The target was a bacterial DNA-binding transcriptional regulator of the ArsR family, or possibly one domain of it. Its binding site combined a helical surface, bearing both hydrophobic and polar side chains, with a basic region of strands and a connecting loop.

Target sequence: MLDQVDELDLVFHALADPTRRAMVERMTSGPVSVSELARPLPMSLAAALQHVQVLEASGLVHTQKEGRVRMCRIEPKILRNAEKWITERRATWEARLDRLDKLLGED

Starting design, a minibinder of 76 residues: SSELLKQLPGFSSSALLIIAFNILEDNPGDDDMVNQALELIRAVMEHKGMSVEDVIEEFKEDYSPEVIELVRSRLQ

Predicted starting complex, target first:
Amino acid sequence: MLDQVDELDLVFHALADPTRRAMVERMTSGPVSVSELARPLPMSLAAALQHVQVLEASGLVHTQKEGRVRMCRIEPKILRNAEKWITERRATWEARLDRLDKLLGED
Amino acid sequence: SSELLKQLPGFSSSALLIIAFNILEDNPGDDDMVNQALELIRAVMEHKGMSVEDVIEEFKEDYSPEVIELVRSRLQ
């Protein structure tokens, strides 16, 4: 099991591609089959499936056989971990700027 | 064909067959998608030593007769 830092690296790598971000966006309304994710792309079937592999390897997405279909679902907990990291870094910088602003305001 | 499967190590052979058959079922008029799905089935068949009859027997109850006949005629 990867620690949280290794998980973040994989998540940000997975999201650093516009095709993979579009795939994630398509899943925001609910699960989508792997075959449906591959269908409307301007690339080979193999290339589309490679993108799904990167998403699943990052933990952002899980594929599972459901009946006769391979379904692809977002893992919201993993996405929230990335969001949390960004939010905490922004909050830290804002707190530093507030302190500096108060110090300089005495001038 | 073995090069194709080397690009897709995150999918089992059964997952690739399911994906390919669903593409055939859902995209009958898209010749490019049809050809690529058939190429994927052929690659799995070659890798696993399966005949076209083995594949058809596994999938015939789950897919339309049109898809089954397409696979039979195109993959021998």

On the target, Val34, Leu45, Leu49 and Val52 supplied hydrophobic surface, alongside the polar Ser35, Gln50 and Gln53. The basic region comprised Lys65, Arg68 and Arg70, around Val69. All structures and effects described here came from calculation, and none was measured in an experiment. Each step was made on the best design up to that point, called the parent, and was compared with it.

Step 1 introduced Asp62Tyr in the fourth helix of the binder, where the aspartate lay against target Arg68. The predicted effect was negative, and the starting design remained the parent. The variant could not be placed reliably on the target, so the contacts of the tyrosine were unknown. Exchanging a negative charge beside an arginine for a bulky neutral ring may have removed a useful attraction.

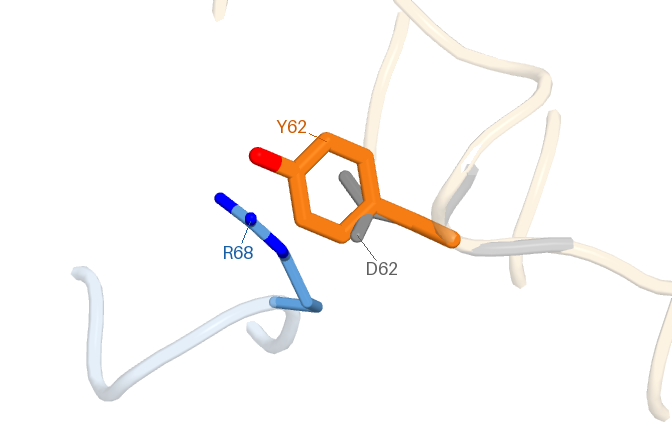
Asp62Tyr near target Arg68, with the variant laid onto the parent's pose, the old side chain in gray, the new one in orange and the target residue in blue. In every panel, a dashed line is a polar contact in that particular model; the text counts only contacts that most of the models share.

Step 2 made the substitution Gln7Arg in the first helix. Binder Gln7 formed hydrogen bonds through its backbone to target Gln50 and Gln53. The variant was predicted to bind more weakly and was set aside. No dependable binding geometry emerged, although a longer, positively charged side chain might have been a poor match for a site already rich in basic residues.

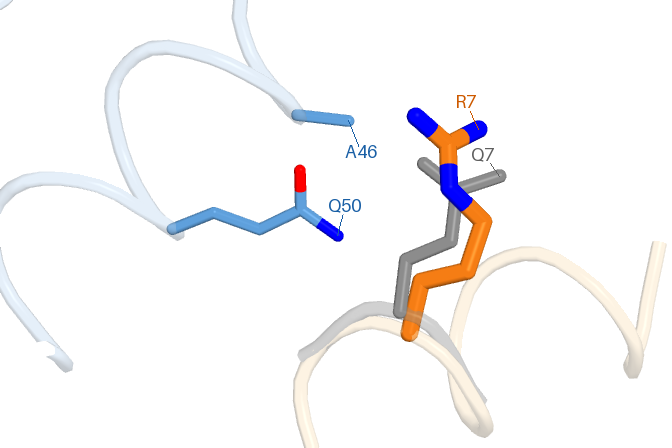
Gln7Arg, shown with target Ala46 and Gln50.

In step 3, Gln7His replaced the same glutamine, with its backbone bonds to target Gln50 and Gln53. This substitution was also predicted to be damaging, and Gln7 was retained. The placement of the binder was again uncertain. Because histidine is mostly neutral, charge alone could not explain both results; the size and flexibility of glutamine may have helped to position the backbone.

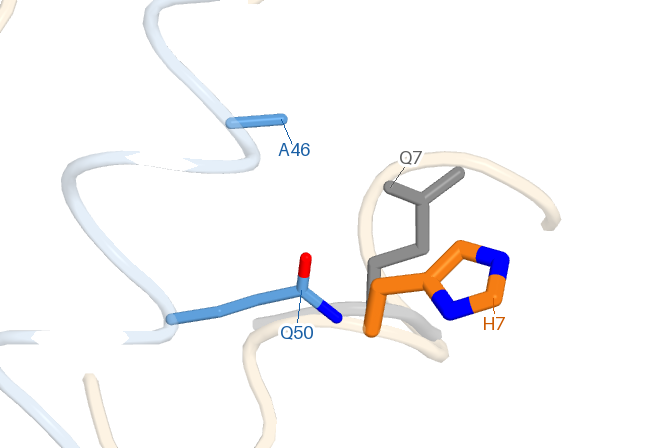
Gln7His, shown with target Ala46 and Gln50.

Step 4 tested Ile23Val in the second helix, where the isoleucine rested against target Ser35 and Leu45. The variant was predicted to bind better and became the parent. Val23 kept the contact with Leu45 but not that with Ser35, and binder Phe11 lost contact with target Val34. These losses did not explain the gain, though a side chain shorter by one carbon may have let the helix sit more comfortably.

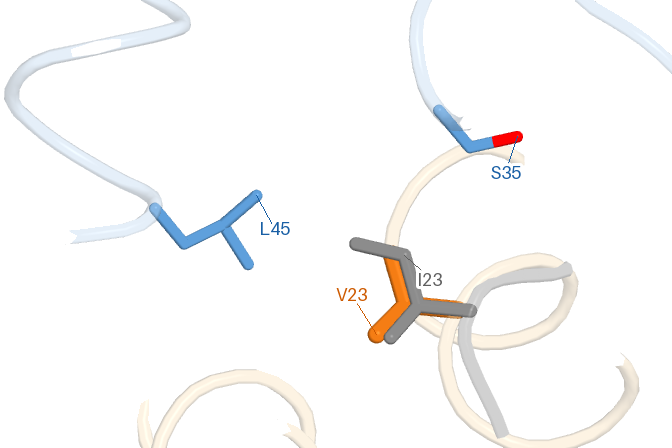
Ile23Val beside target Ser35 and Leu45.

Step 5 placed Ala15Tyr earlier in the same helix, at an alanine that touched target Arg70. The predicted effect was strongly negative, and the parent was kept. No reliable arrangement of the complex was obtained. A plausible reading was that the space occupied by a methyl group could not accommodate an aromatic ring.

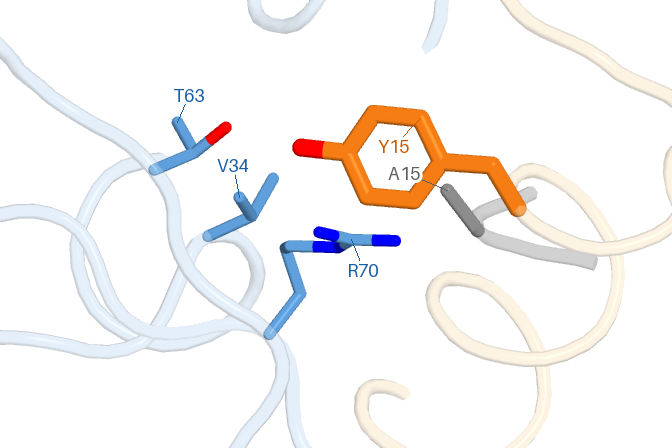
Ala15Tyr with target Val34, Thr63 and Arg70.

Step 6 combined two substitutions in the second helix, Asn22Tyr+Asp26Thr. Binder Asn22 was hydrogen-bonded to the backbone of target Arg68, while Asp26 only grazed target Ser35. The double variant was predicted to bind much worse and was not carried forward. Its contacts could not be assigned with confidence. Crowding by the tyrosine was one possible cause, and a helix-disfavoring threonine in place of the aspartate was another, but their effects could not be separated.

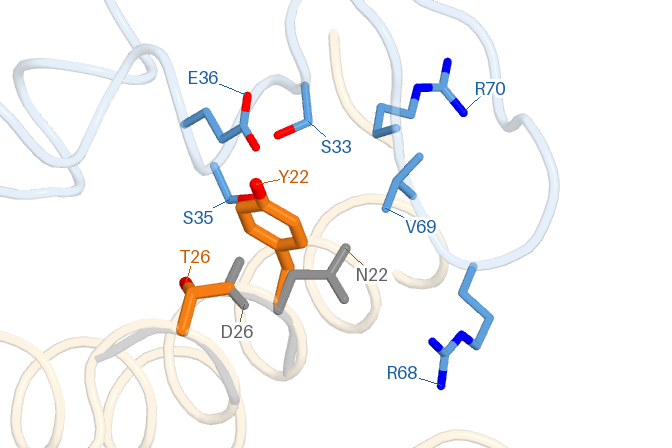
Asn22Tyr+Asp26Thr laid onto the parent's pose, with target residues including Ser35, Glu36 and Arg68.

Step 7 made the single substitution Asn22Ser, again at the asparagine bonded to the backbone of target Arg68. It was predicted to be advantageous and was adopted into the parent. Ser22 gave up that bond and made only glancing contact with target Ser35, Arg68 and Val69, whereas binder Ile18 gained contact with target Arg70. The smaller residue probably allowed a better fit of the helix against the target strands, which outweighed the lost bond.

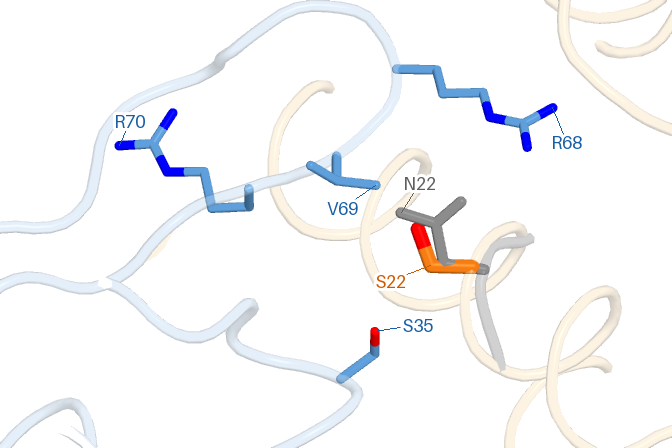
Asn22Ser among target Ser35, Arg68, Val69 and Arg70.

Step 8 introduced Leu8Phe in the loop after the first helix, where the leucine lay against target Leu49 and Gln50. The variant was predicted to bind far more weakly, so Leu8 stayed. Phe8 touched both residues and also target Ala46, and binder Gln7 traded its backbone bond to Gln50 for a side-chain one. Further away, binder Ser22 bonded to the backbone of target Arg68, and binder Glu25 formed a salt bridge with the same arginine. The added contacts did not account for the outcome; the rigid ring may have forced the loop into a less favorable position.

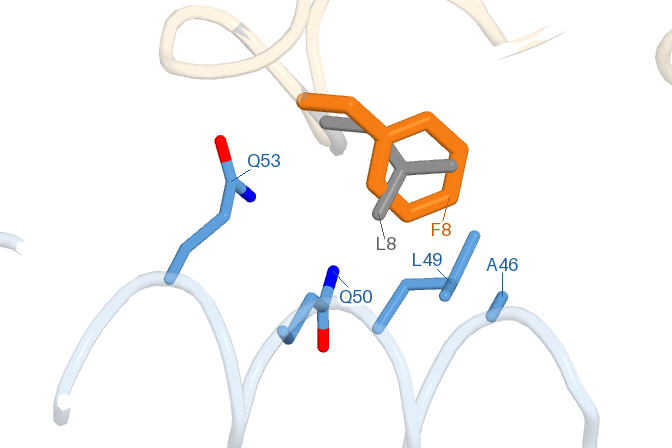
Leu8Phe with target Ala46, Leu49, Gln50 and Gln53.

Step 9 tested Gln36Val in the third helix. Binder Gln36 contacted target Ser44 and Leu45 and was hydrogen-bonded to the Leu45 backbone. The substitution was predicted to be severely damaging and was discarded. The calculation gave no trustworthy pose, but valine is too short and lacks the polar group to reproduce that bond, which suggested that the glutamine served as an anchor.

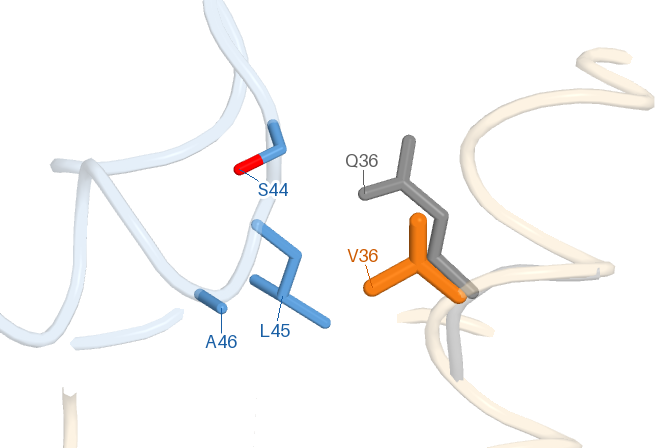
Gln36Val laid onto the parent's pose, beside target Ser44, Leu45 and Ala46.

Step 10 placed Ser64Pro in the loop after the fourth helix, at a serine with no consistent target contact. The predicted effect was positive, and this variant became the parent. Pro64 made no consistent contact either, but binder Glu25 gained a salt bridge with target Arg68, and binder Asp26 a hydrogen bond to target Ser35. The benefit was presumably indirect: proline restricts the backbone and may have steadied the loop next to the binder residues facing Arg68.

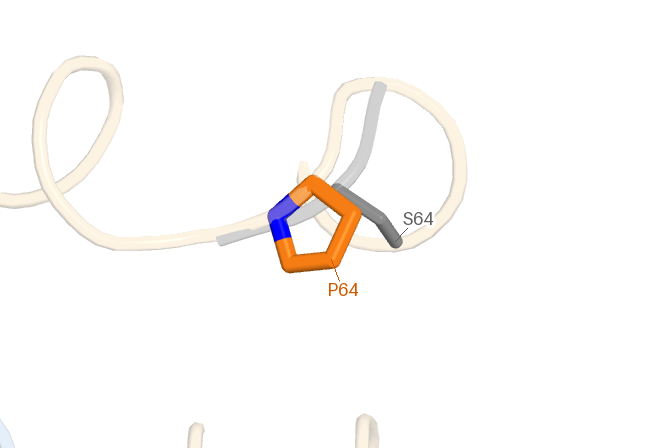
Ser64Pro, with no target residue near enough to be drawn.

Step 11 made Tyr63Phe at the neighboring loop position, where the tyrosine lay against target Arg68 and was hydrogen-bonded to its backbone. The variant was predicted to bind worse, leaving the parent unchanged. Phe63 still touched Arg68 but had no hydroxyl with which to form the bond. Binder Ser22 picked up a bond to that backbone, while binder Ile18 lost contact with target Arg70. Removing the hydroxyl without adding any surface in return probably loosened the fit in this region.

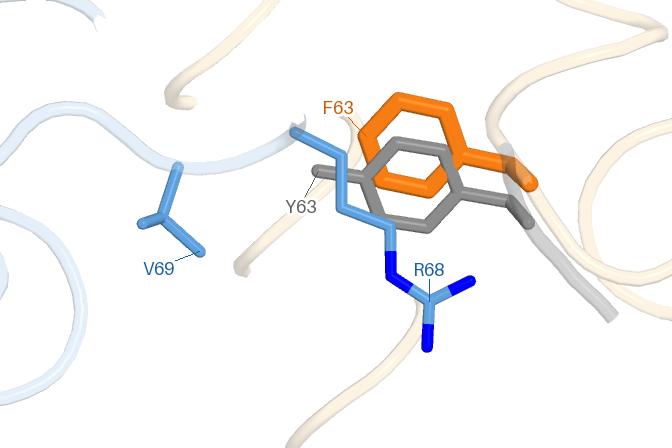
Tyr63Phe beside target Arg68 and Val69.

In step 12, Ser22Glu replaced the serine that lightly brushed target Ser35, Arg68 and Val69. It was predicted to be damaging, and Ser22 was retained. Glu22 formed a hydrogen bond to target Ser33 and made fuller contact with Ser35 and Val69. As with asparagine, a larger side chain made more definite contacts yet fared worse than serine, consistent with limited room here. Partial burial of the charge may have added to the cost.

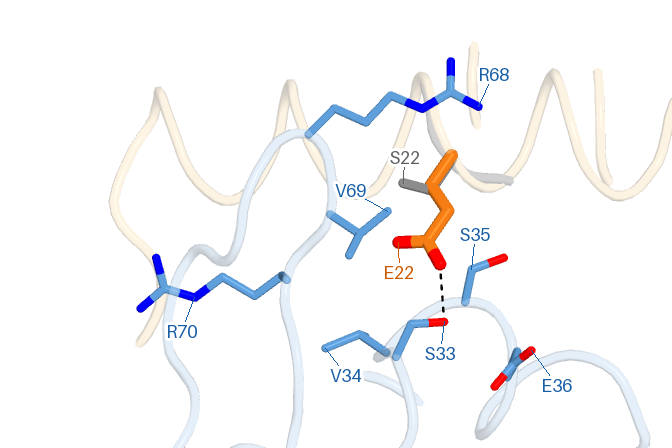
Ser22Glu with target residues including Ser33, Ser35, Arg68 and Val69.

Step 13 combined Ile18Gln+Tyr63Trp. Binder Ile18, in the second helix, touched target Lys65, Val69 and Arg70, and Tyr63 rested on target Arg68 while bonding to its backbone. The variant was predicted to bind more tightly, and both substitutions passed into the parent. Gln18 kept the Lys65 contact, lost that with Val69 and formed a hydrogen bond to Arg70. Trp63 lay against Arg68 without a hydrogen bond, and binder Gln7 lost its backbone bond to target Gln50. An amide may have suited the basic surroundings better than a hydrocarbon, and the broad indole may have compensated for the missing hydroxyl as phenylalanine could not. Neither substitution was tested alone, so the gain belonged to the pair.

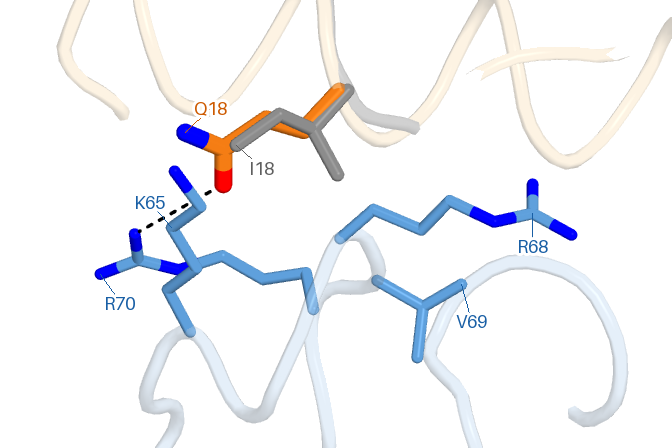
Ile18Gln with target Lys65, Arg68, Val69 and Arg70.

Step 14 introduced Pro9Asn in the loop after the first helix, where the proline made marginal contact with target Gln53. The substitution was predicted to be tolerated, with no clear change, and the parent was kept. Asn9 formed a backbone hydrogen bond to Gln53. Any benefit from that bond may have been offset by greater loop flexibility.

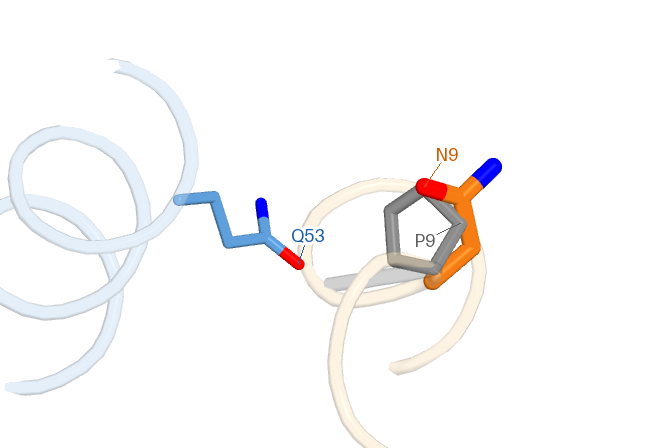
Pro9Asn beside target Gln53.

Step 15 tested Gln18Glu at the glutamine that touched target Lys65 and was hydrogen-bonded to Arg70. The predicted effect was essentially neutral, and Gln18 remained. Glu18 kept the Lys65 contact and formed salt bridges with both basic residues. The cost of stripping water from the charged groups may have cancelled the added attraction.

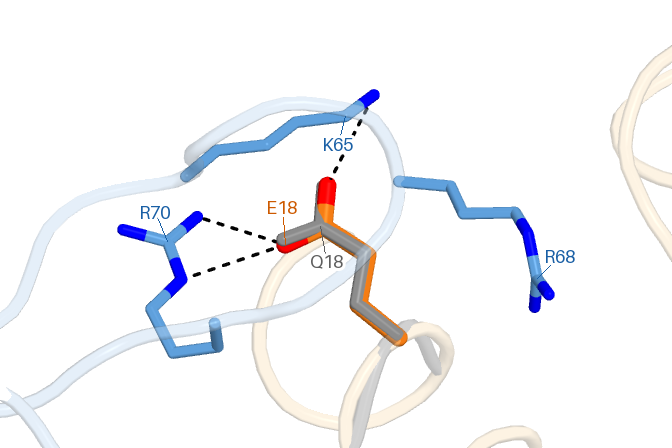
Gln18Glu with target Lys65, Arg68 and Arg70.

Step 16 made Ala15Ser at the alanine lying against target Arg70. The variant was predicted to bind about as well as the parent and was not adopted. Ser15 preserved the contact and added a hydrogen bond to Arg70. Taken with the tyrosine result, this suggested that small size mattered more than polarity at this position.

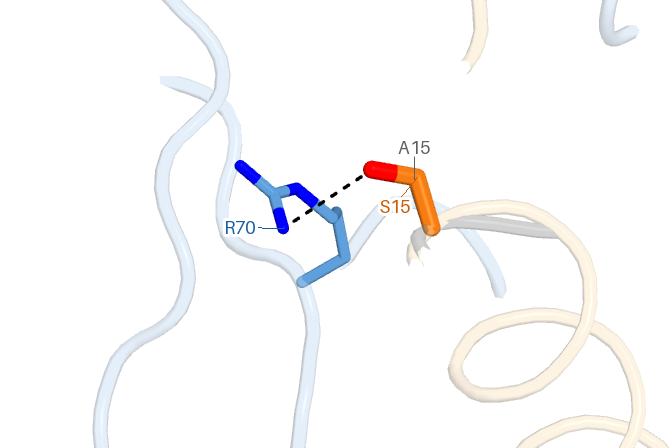
Ala15Ser beside target Arg70.

The best design overall was the one obtained in step 13. It carried Ile18Gln+Asn22Ser+Ile23Val+Tyr63Trp+Ser64Pro, had a confidently modelled interface and was predicted to bind far better than the starting design.

Final sequence: SSELLKQLPGFSSSALLQIAFSVLEDNPGDDDMVNQALELIRAVMEHKGMSVEDVIEEFKEDWPPEVIELVRSRLQ

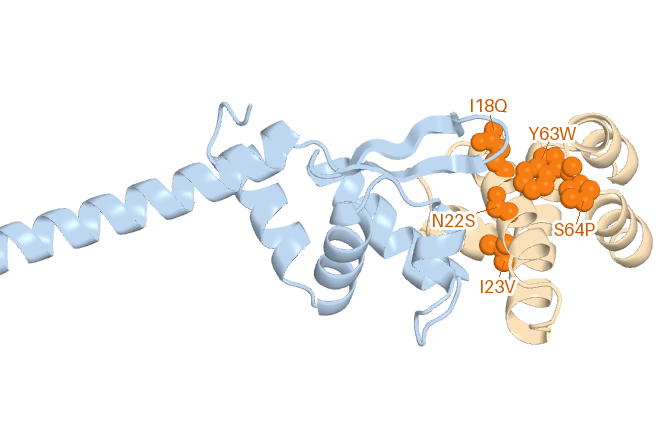
The whole final complex, with the target in pale blue, the binder in pale orange and the side chains that differ from the starting design as orange spheres.

Against the helical surface of the target, the predictions favored closely fitted hydrophobic side chains flanked by hydrogen bonds. Binder Leu8, Phe11 and Ile19 gathered around target Leu49, and binder Val23 met target Leu45 and, in the final model, Ser35. The backbones of binder Gln7 and Gly10 bonded to target Gln53, while the long amide side chain of binder Gln36 reached the backbone of target Leu45. Gly10, Phe11 and Ile19 were never varied, so their roles rested on the modelled contacts alone.

Against the basic region, the predictions favored alanine or serine at binder position 15, serine at 22, and glutamine or glutamate at 18, facing target Lys65 and Arg70. Target Arg68 was met by the acidic binder residues Glu25 and Asp62 and by an aromatic residue at 63, where tyrosine was preferred to phenylalanine and tryptophan was favored together with Gln18. Proline was preferred to serine at 64, just outside the interface. The changes to avoid were aromatic bulk at binder positions 8 and 15, larger side chains at 22, arginine or histidine at 7, valine at 36 and tyrosine at 62. Across the series, additional contacts did not reliably improve predicted binding, and a side chain of suitable size often appeared to count for more.